Engineer: The target is a DUF6471 domain-containing protein from Ralstonia pickettii.

Target sequence: MGVPESVRGAESKIQRGSFRFSFFIQILKALDSEYPAQWEPYLETDDSWETAAARILRHELDASDMDIHTFAMRLSEMEISIEAETLESIVSLGEFPFSLVLQLSSFAPVSQLCRFVDQKDIEETAGIR

Starting nanobody: EVQLVESGGGLVQPGGSLRLSCAASGFPIYFQGIAWFRQAPGKEREGVSGINVDDGSTYYADSVKGRFTISSDNAKNTVYLQMNSLRPEDTAVYYCARLLFLDVDEDTLGDVDYWGKGTLVTVSS

Modelled complex:
Amino acid sequence: MGVPESVRGAESKIQRGSFRFSFFIQILKALDSEYPAQWEPYLETDDSWETAAARILRHELDASDMDIHTFAMRLSEMEISIEAETLESIVSLGEFPFSLVLQLSSFAPVSQLCRFVDQKDIEETAGIR
Amino acid sequence: EVQLVESGGGLVQPGGSLRLSCAASGFPIYFQGIAWFRQAPGKEREGVSGINVDDGSTYYADSVKGRFTISSDNAKNTVYLQMNSLRPEDTAVYYCARLLFLDVDEDTLGDVDYWGKGTLVTVSS
Repeated sequence: MGVPESVRGAESKIQRGSFRFSFFIQILKALDSEYPAQWEPYLETDDSWETAAARILRHELDASDMDIHTFAMRLSEMEISIEAETLESIVSLGEFPFSLVLQLSSFAPVSQLCRFVDQKDIEETAGIR
Repeated sequence: EVQLVESGGGLVQPGGSLRLSCAASGFPIYFQGIAWFRQAPGKEREGVSGINVDDGSTYYADSVKGRFTISSDNAKNTVYLQMNSLRPEDTAVYYCARLLFLDVDEDTLGDVDYWGKGTLVTVSS
């Protein structure tokens, strides 16, 4: 078989969600794939994929009654040190990896996300950081 | 708008040192994989080094390991490449790039999201 060693490495990075969330949702739409129903309003617009990513993450934070300051605090508990202002900028620009969504889901479950990622991968992302 | 601006290139003698800077604008470099590539005349662009700005992990191509050091400064939104013990073979245009993946290794350097314009490094006596 012609599968190189790096294929396993790439699969692990995909499972950890180290790619941009805006790219993930773009692929979901391009492949006409299913996604959590609460994301649909944000994917039914002509906005950029980054704008859609930002709105989706904001929606999930609001659904968990979590503001950016609280999110930054919870991330610091997972050894991810980030200032709330910097985190606000990243979230608002939609320039964040899918792993940030997985980290959110480890302490504030995102409805239906487990249909697209293994729960073990969510827990590993939260612990590895 | 996302931009990556390289600086610090120039002419240097063999054995010398240079420090390249990659100033990012339009996005915070935190949570990004940032890498340096180079392209010598008549050759394909190749990965040199990369950094996961989140956890600080790094990648180096075998040809530069031990001589080059990649680092970041979040306050200046800038990534650096310190190049020591330079050789004529290091002569190239050096490009800063933002990766699709946060993790950096030989495979992820192949997936570039945005390219800088490049800065020329010439190592010659």

Analyst: All structures and binding changes here are computed from modelled interfaces rather than measured.

Engineer: What does F31S in the binder's CDR1 do?

Analyst: It is predicted to destabilize the complex. Binder F31 rests on a hydrophobic patch formed by target I80, I82, I90, P97 and L100. Serine is probably too small and polar to cover it, and the variant has no reliable pose. The starting design remains the current lead.

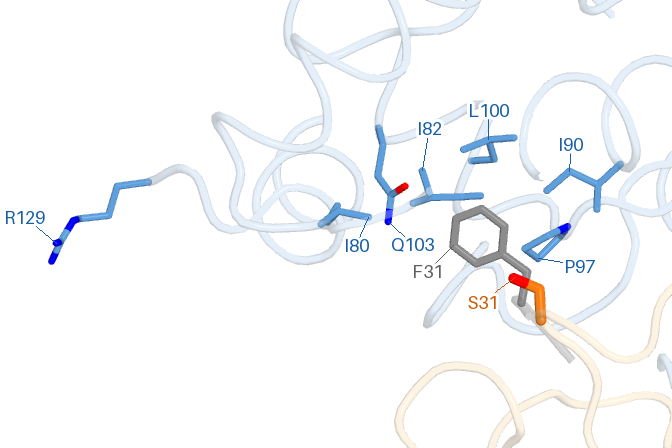
F31S near target I80, I82, I90 and P97, with the old side chain gray, the new one orange and target residues blue. Here and below, any dashes link polar atoms that lie close in one sampled model; some don't hold up in repeat predictions, and the text doesn't count them.

Engineer: And Q32D next door?

Analyst: Predicted stability hardly changes, so Q32 stays. Glutamine hydrogen-bonds to target R20 and the backbone of target E95. Aspartate exchanges those bonds for a salt bridge with R20, apparently an even trade.

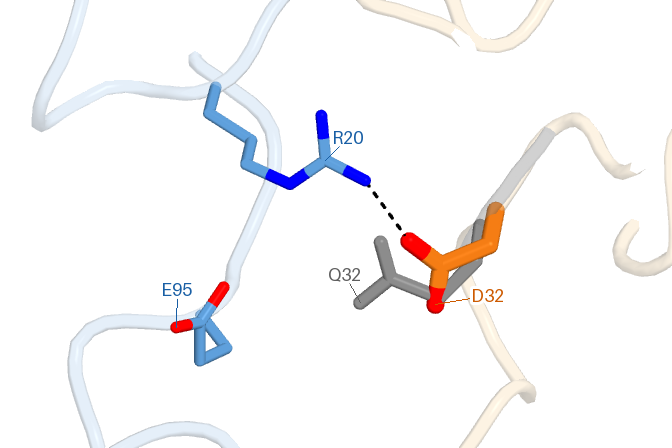
Q32D beside target R20 and E95.

Engineer: What about D54Y in CDR2 with L102G in CDR3?

Analyst: The pair is predicted to be neutral and is not kept. Binder position 54 loses its salt bridge to target R129. Glycine gives up leucine's packing against target S18 but preserves the backbone hydrogen bond, which needs no side chain.

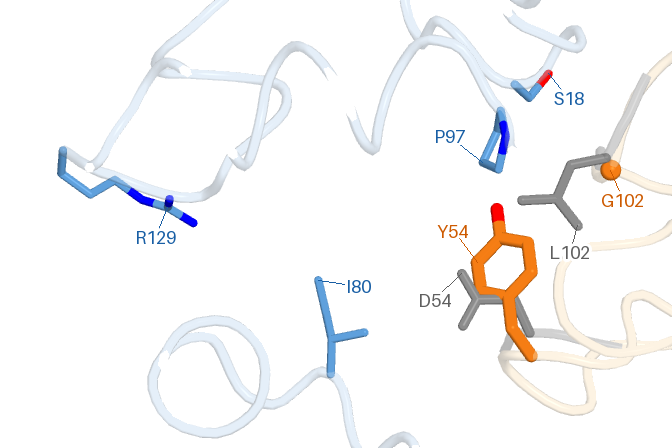
L102G and D54Y with target S18 and R129.

Engineer: How do Y30T and D107E fare?

Analyst: They leave modelled stability about level, and the current lead stands. Threonine still touches target I82 and I90 but loses tyrosine's hydrogen bond to the target S81 backbone. In CDR3, the longer glutamate leaves target S6 and only grazes G9, A10 and K13.

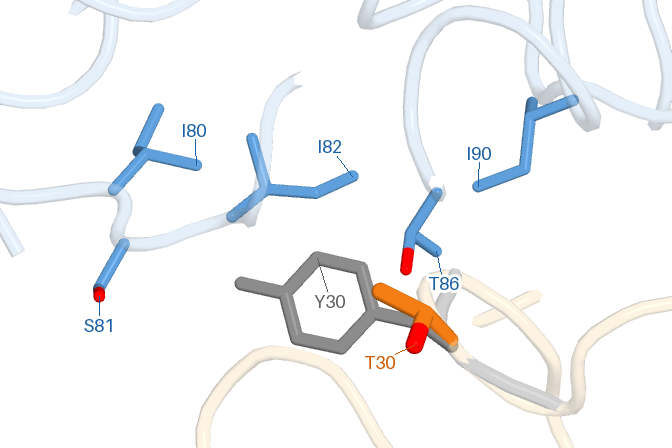
Y30T near target S81, I82 and I90.

Engineer: What does adding a hydroxyl with F27Y do?

Analyst: No real change is predicted, so F27 stays. Either ring merely brushes target L93 and E95, and the hydroxyl finds no partner.

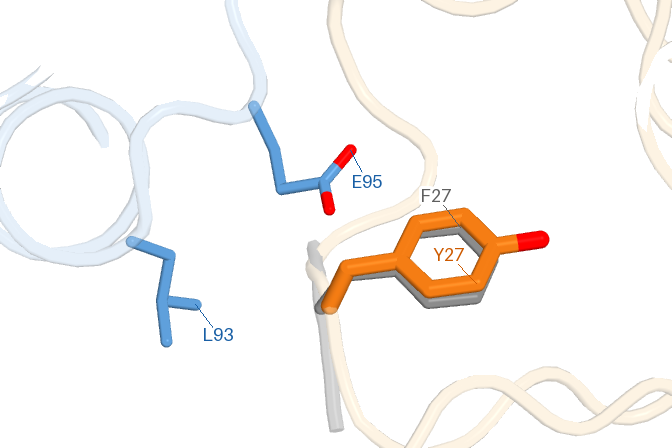
F27Y beside target L93 and E95.

Engineer: And L100I in the binder's CDR3?

Analyst: This step is also neutral in the prediction and is set aside. Both side chains lie against target F23, plausibly offering similar hydrophobic surface.

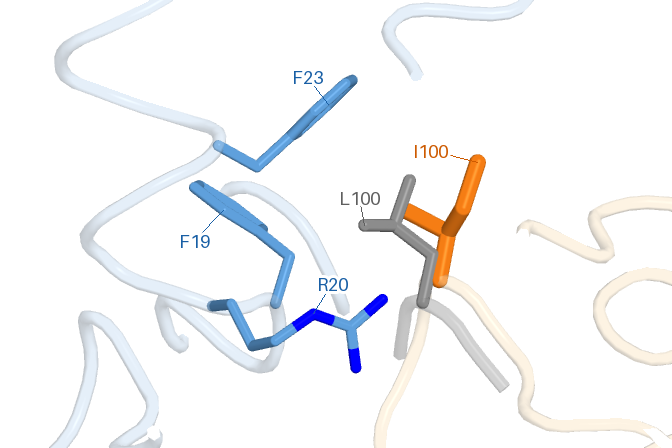
L100I near target F19, R20 and F23.

Engineer: What happens with G26T, F31Y, L100P and F101W together?

Analyst: They are predicted to stabilize the complex and become the current lead. Proline keeps leucine's contact with target F23 and adds a backbone hydrogen bond to target R20, perhaps by restraining the loop. Tryptophan trades target S18 for F23. Binder Y31 holds part of the hydrophobic patch, while T26, like glycine, only skims target L93. No single mutation can take the credit.

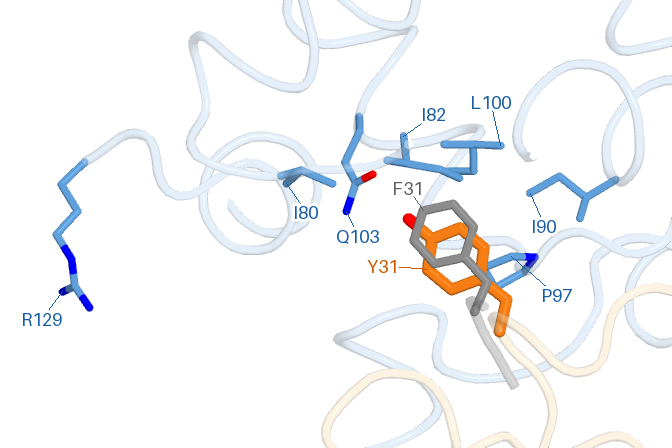
F31Y among target I82, I90 and P97.

Engineer: On that background, what do R98E and P100F do?

Analyst: Strong destabilization is predicted, with no dependable pose, so both are dropped. Binder R98 forms a salt bridge with target E95, despite lying near the positive target R20, and glutamate might repel E95. The proline against target F23 goes too, so the cause is not isolated.

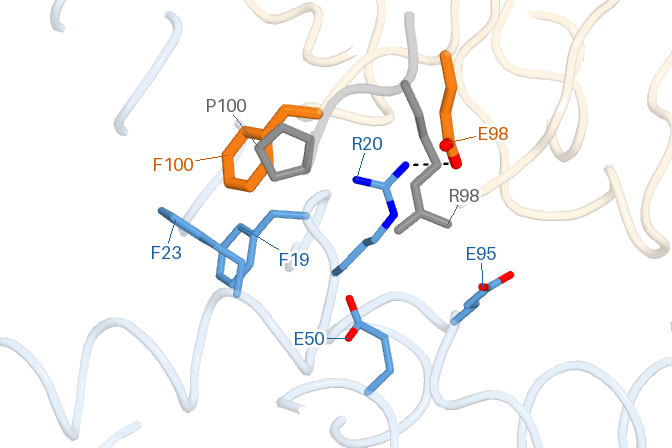
P100F and R98E near target R20, F23 and E95.

Engineer: How about Y30E with Y31I?

Analyst: The complex is predicted to be about as stable as before, so both tyrosines stay. Glutamate retains contact with target T86 but loses I82 and the S81 hydrogen bond. Isoleucine holds target I82 and P97 but not I90, suggesting that a nonaromatic hydrophobe can serve here.

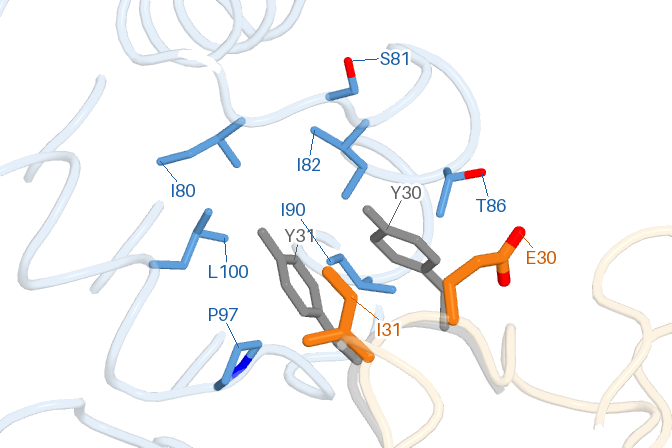
Y31I and Y30E near target I82, T86 and P97.

Engineer: What comes of P28A, R98P, D103G and T108V?

Analyst: This step is predicted to destabilize the complex greatly and is discarded. No trustworthy pose emerges. In the current lead, binder P28 meets target I90 and binder T108 meets target K13, while binder R98 and D103 pair with target E95 and R16. Removing those salt bridges is a plausible contributor.

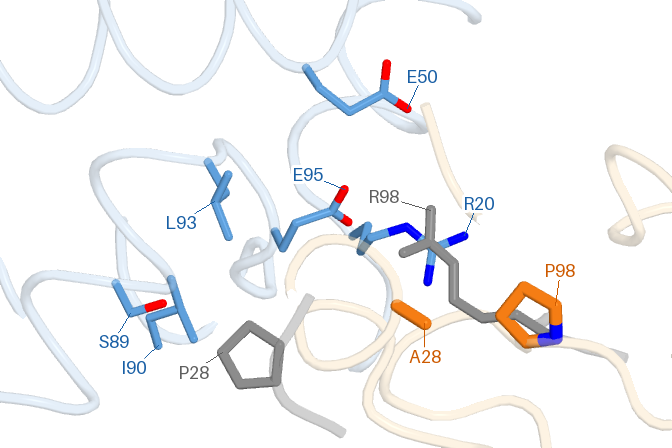
R98P and P28A laid onto the earlier design's pose, near target R20, I90 and E95.

Engineer: And F27W, P28Y, L99Q and L102D?

Analyst: They are expected to destabilize it severely, with no clear pose, and none is kept. Binder F27 and P28 touch target E95 and I90, where larger rings may crowd. Binder L99 bonds to target R20 through its backbone. Binder L102 lies against target S18, F19 and P97, a largely nonpolar setting that may disfavor a charge.

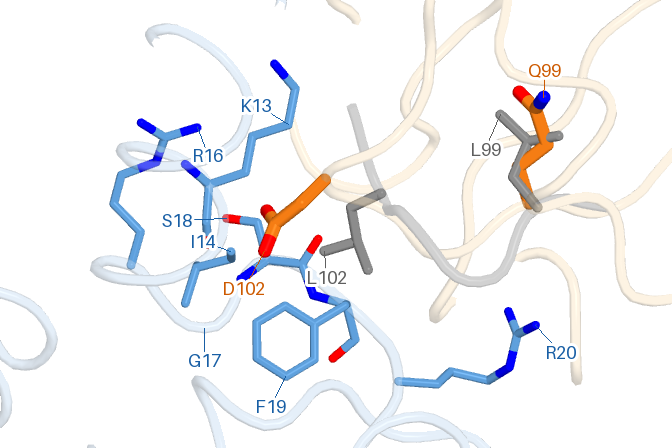
L102D and L99Q overlaid on the earlier design's pose, near target S18, F19 and R20.

Engineer: What about Y31M, L99F, P100F and Y114H?

Analyst: The set is predicted to destabilize the complex, so the current lead stands. Methionine loses target I82, and histidine loses a faint touch on target E50. Binder F99 preserves its backbone bond to target R20, whereas binder F100 loses its own while reaching target F19. Since a pose survives with F100, R98E looks the likelier cause of the earlier pair's result.

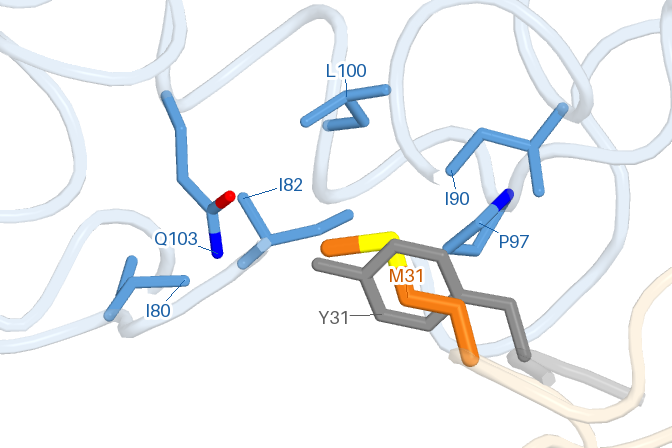
Y31M among target I82, I90 and P97.

Engineer: What do D54Q and the reversion W101F give?

Analyst: They are predicted to stabilize the complex markedly, and both carry forward. Glutamine lightly touches target I80 and Q103, where aspartate had no lasting contact in this background. Phenylalanine keeps target K13 and F19, exchanging I14 and F23 for S18. Binder P28 also gains target T86 and S89, and binder Y30 gains target I80. The loops may seat better, though neither mutation is isolated.

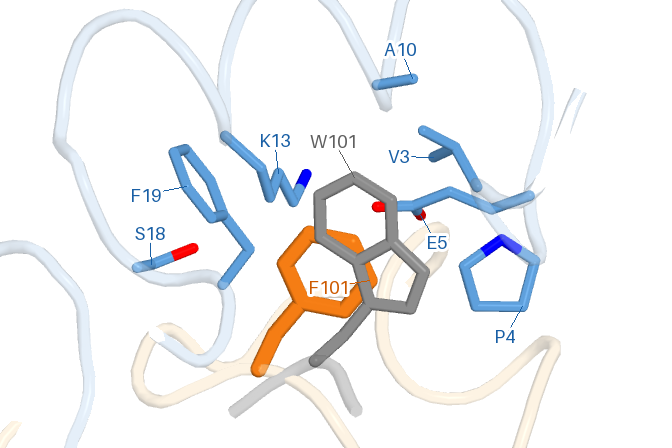
W101F beside target K13, S18 and F19.

Engineer: How do Y30F, Q54Y, R98K and D103H compare with that?

Analyst: Sharp destabilization is predicted, and they are dropped. Phenylalanine cannot hydrogen-bond to the target S81 backbone, and histidine loses the salt bridge to target R16. Lysine keeps the bridge to target E95, and tyrosine gains a hydrogen bond to target Q103, but the losses seem to dominate.

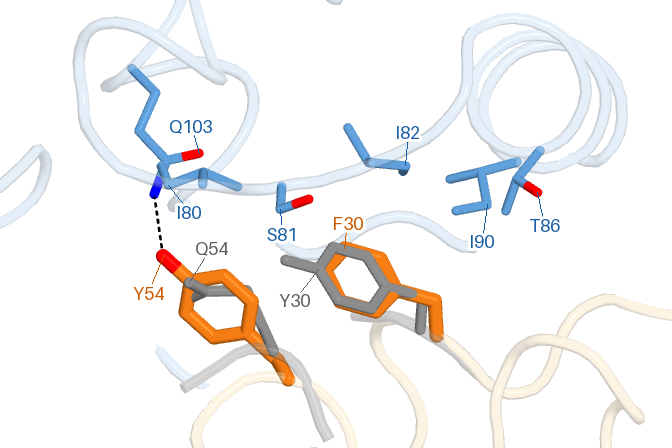
Y30F and Q54Y near target I80, S81 and Q103.

Engineer: And F27L with D113T?

Analyst: The pair is predicted to destabilize the complex substantially and is not adopted. Leucine makes fuller contact with target E95, but target R20 loses both its salt bridge to binder D113 and its hydrogen bond to binder Q32. Depriving that arginine of partners is probably costly.

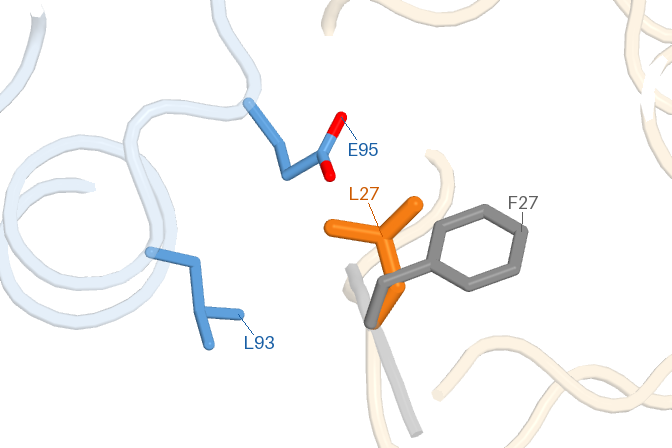
F27L beside target L93 and E95.

Engineer: What does Y30V do alone?

Analyst: It strongly destabilizes the modelled complex, so Y30 stays. Tyrosine spans target I80, I82 and I90 and bonds to the S81 backbone, whereas valine reaches only target T86. Threonine and glutamate were tolerated in earlier designs alongside other mutations, so tyrosine's value seems to depend on its surroundings.

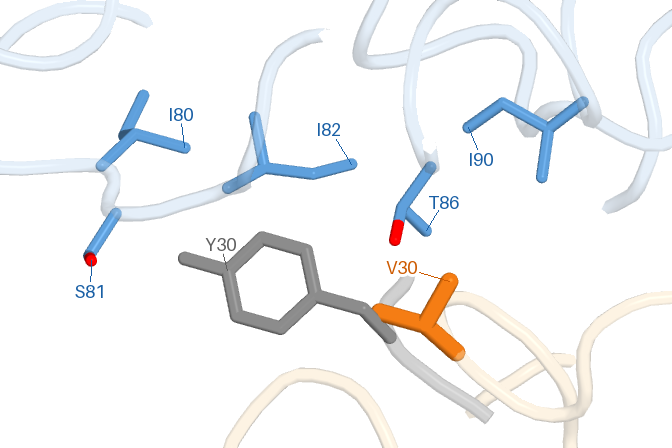
Y30V near target I80, S81, I82 and T86.

Engineer: What about Y114T at the end of CDR3?

Analyst: A large destabilization is predicted, so Y114 is retained. Neither side chain touches the target steadily, so direct contacts don't explain this. Binder Y31 loses packing against target I80 and Q103, hinting at an indirect effect.

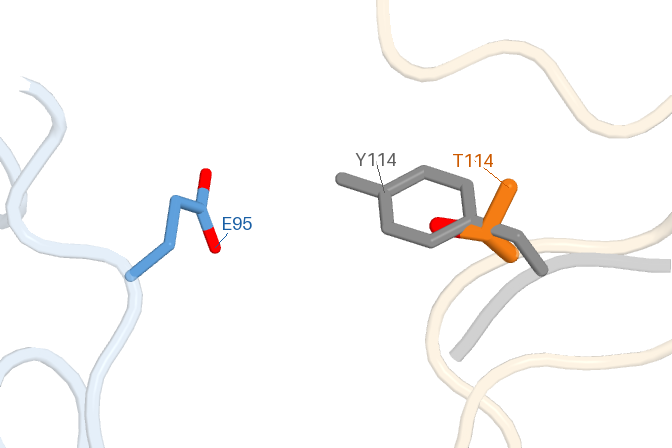
Y114T with target E95.

Engineer: And D107Y?

Analyst: It is predicted to stabilize the complex and joins the current lead. Aspartate scarcely reaches S6 in a target helix, while tyrosine settles against it, probably helped by its broader surface.

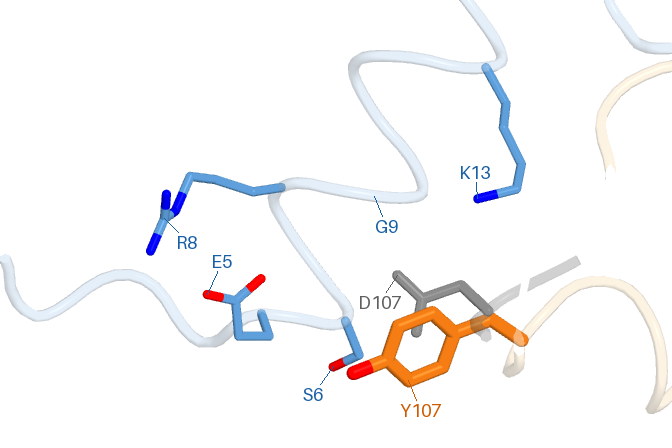
D107Y near target S6, G9 and K13.

Engineer: Which design comes out best overall?

Analyst: The one carrying G26T, F31Y, D54Q, L100P and D107Y, whose complex is predicted to be far more stable than the starting one, with a confidently modelled interface.

Final sequence: EVQLVESGGGLVQPGGSLRLSCAASTFPIYYQGIAWFRQAPGKEREGVSGINVQDGSTYYADSVKGRFTISSDNAKNTVYLQMNSLRPEDTAVYYCARLPFLDVDEYTLGDVDYWGKGTLVTVSS

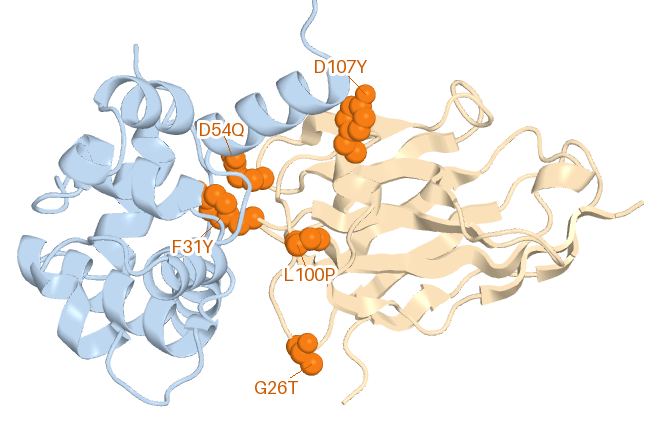
The whole final complex, with the target pale blue, the binder pale orange and side chains that differ from the start as orange spheres.

Engineer: So what does this target want from a binder?

Analyst: In CDR1, the predictions favor P28, Y30 and Y31 covering the hydrophobic patch around target I80, I82, I90 and P97, with the tyrosines also hydrogen-bonding to target S81 and Q103.

In CDR3, they favor phenylalanine at 101 against target S18 and F19, tyrosine at 107 against target S6, and backbone bonds from L99 and L102 to target R20 and S18. Charges are complementary: binder D103, D105 and D113 meet target R16, K13 and R20, and binder R98 meets target E95. Binder Q32 adds hydrogen bonds to target R20 and E95.

The predictions disfavor serine at binder position 31, valine at 30 and threonine at 114, even though 114 makes no steady contact. They also argue against removing the charges at 98, 103 or 113, though that evidence comes only from combined mutations.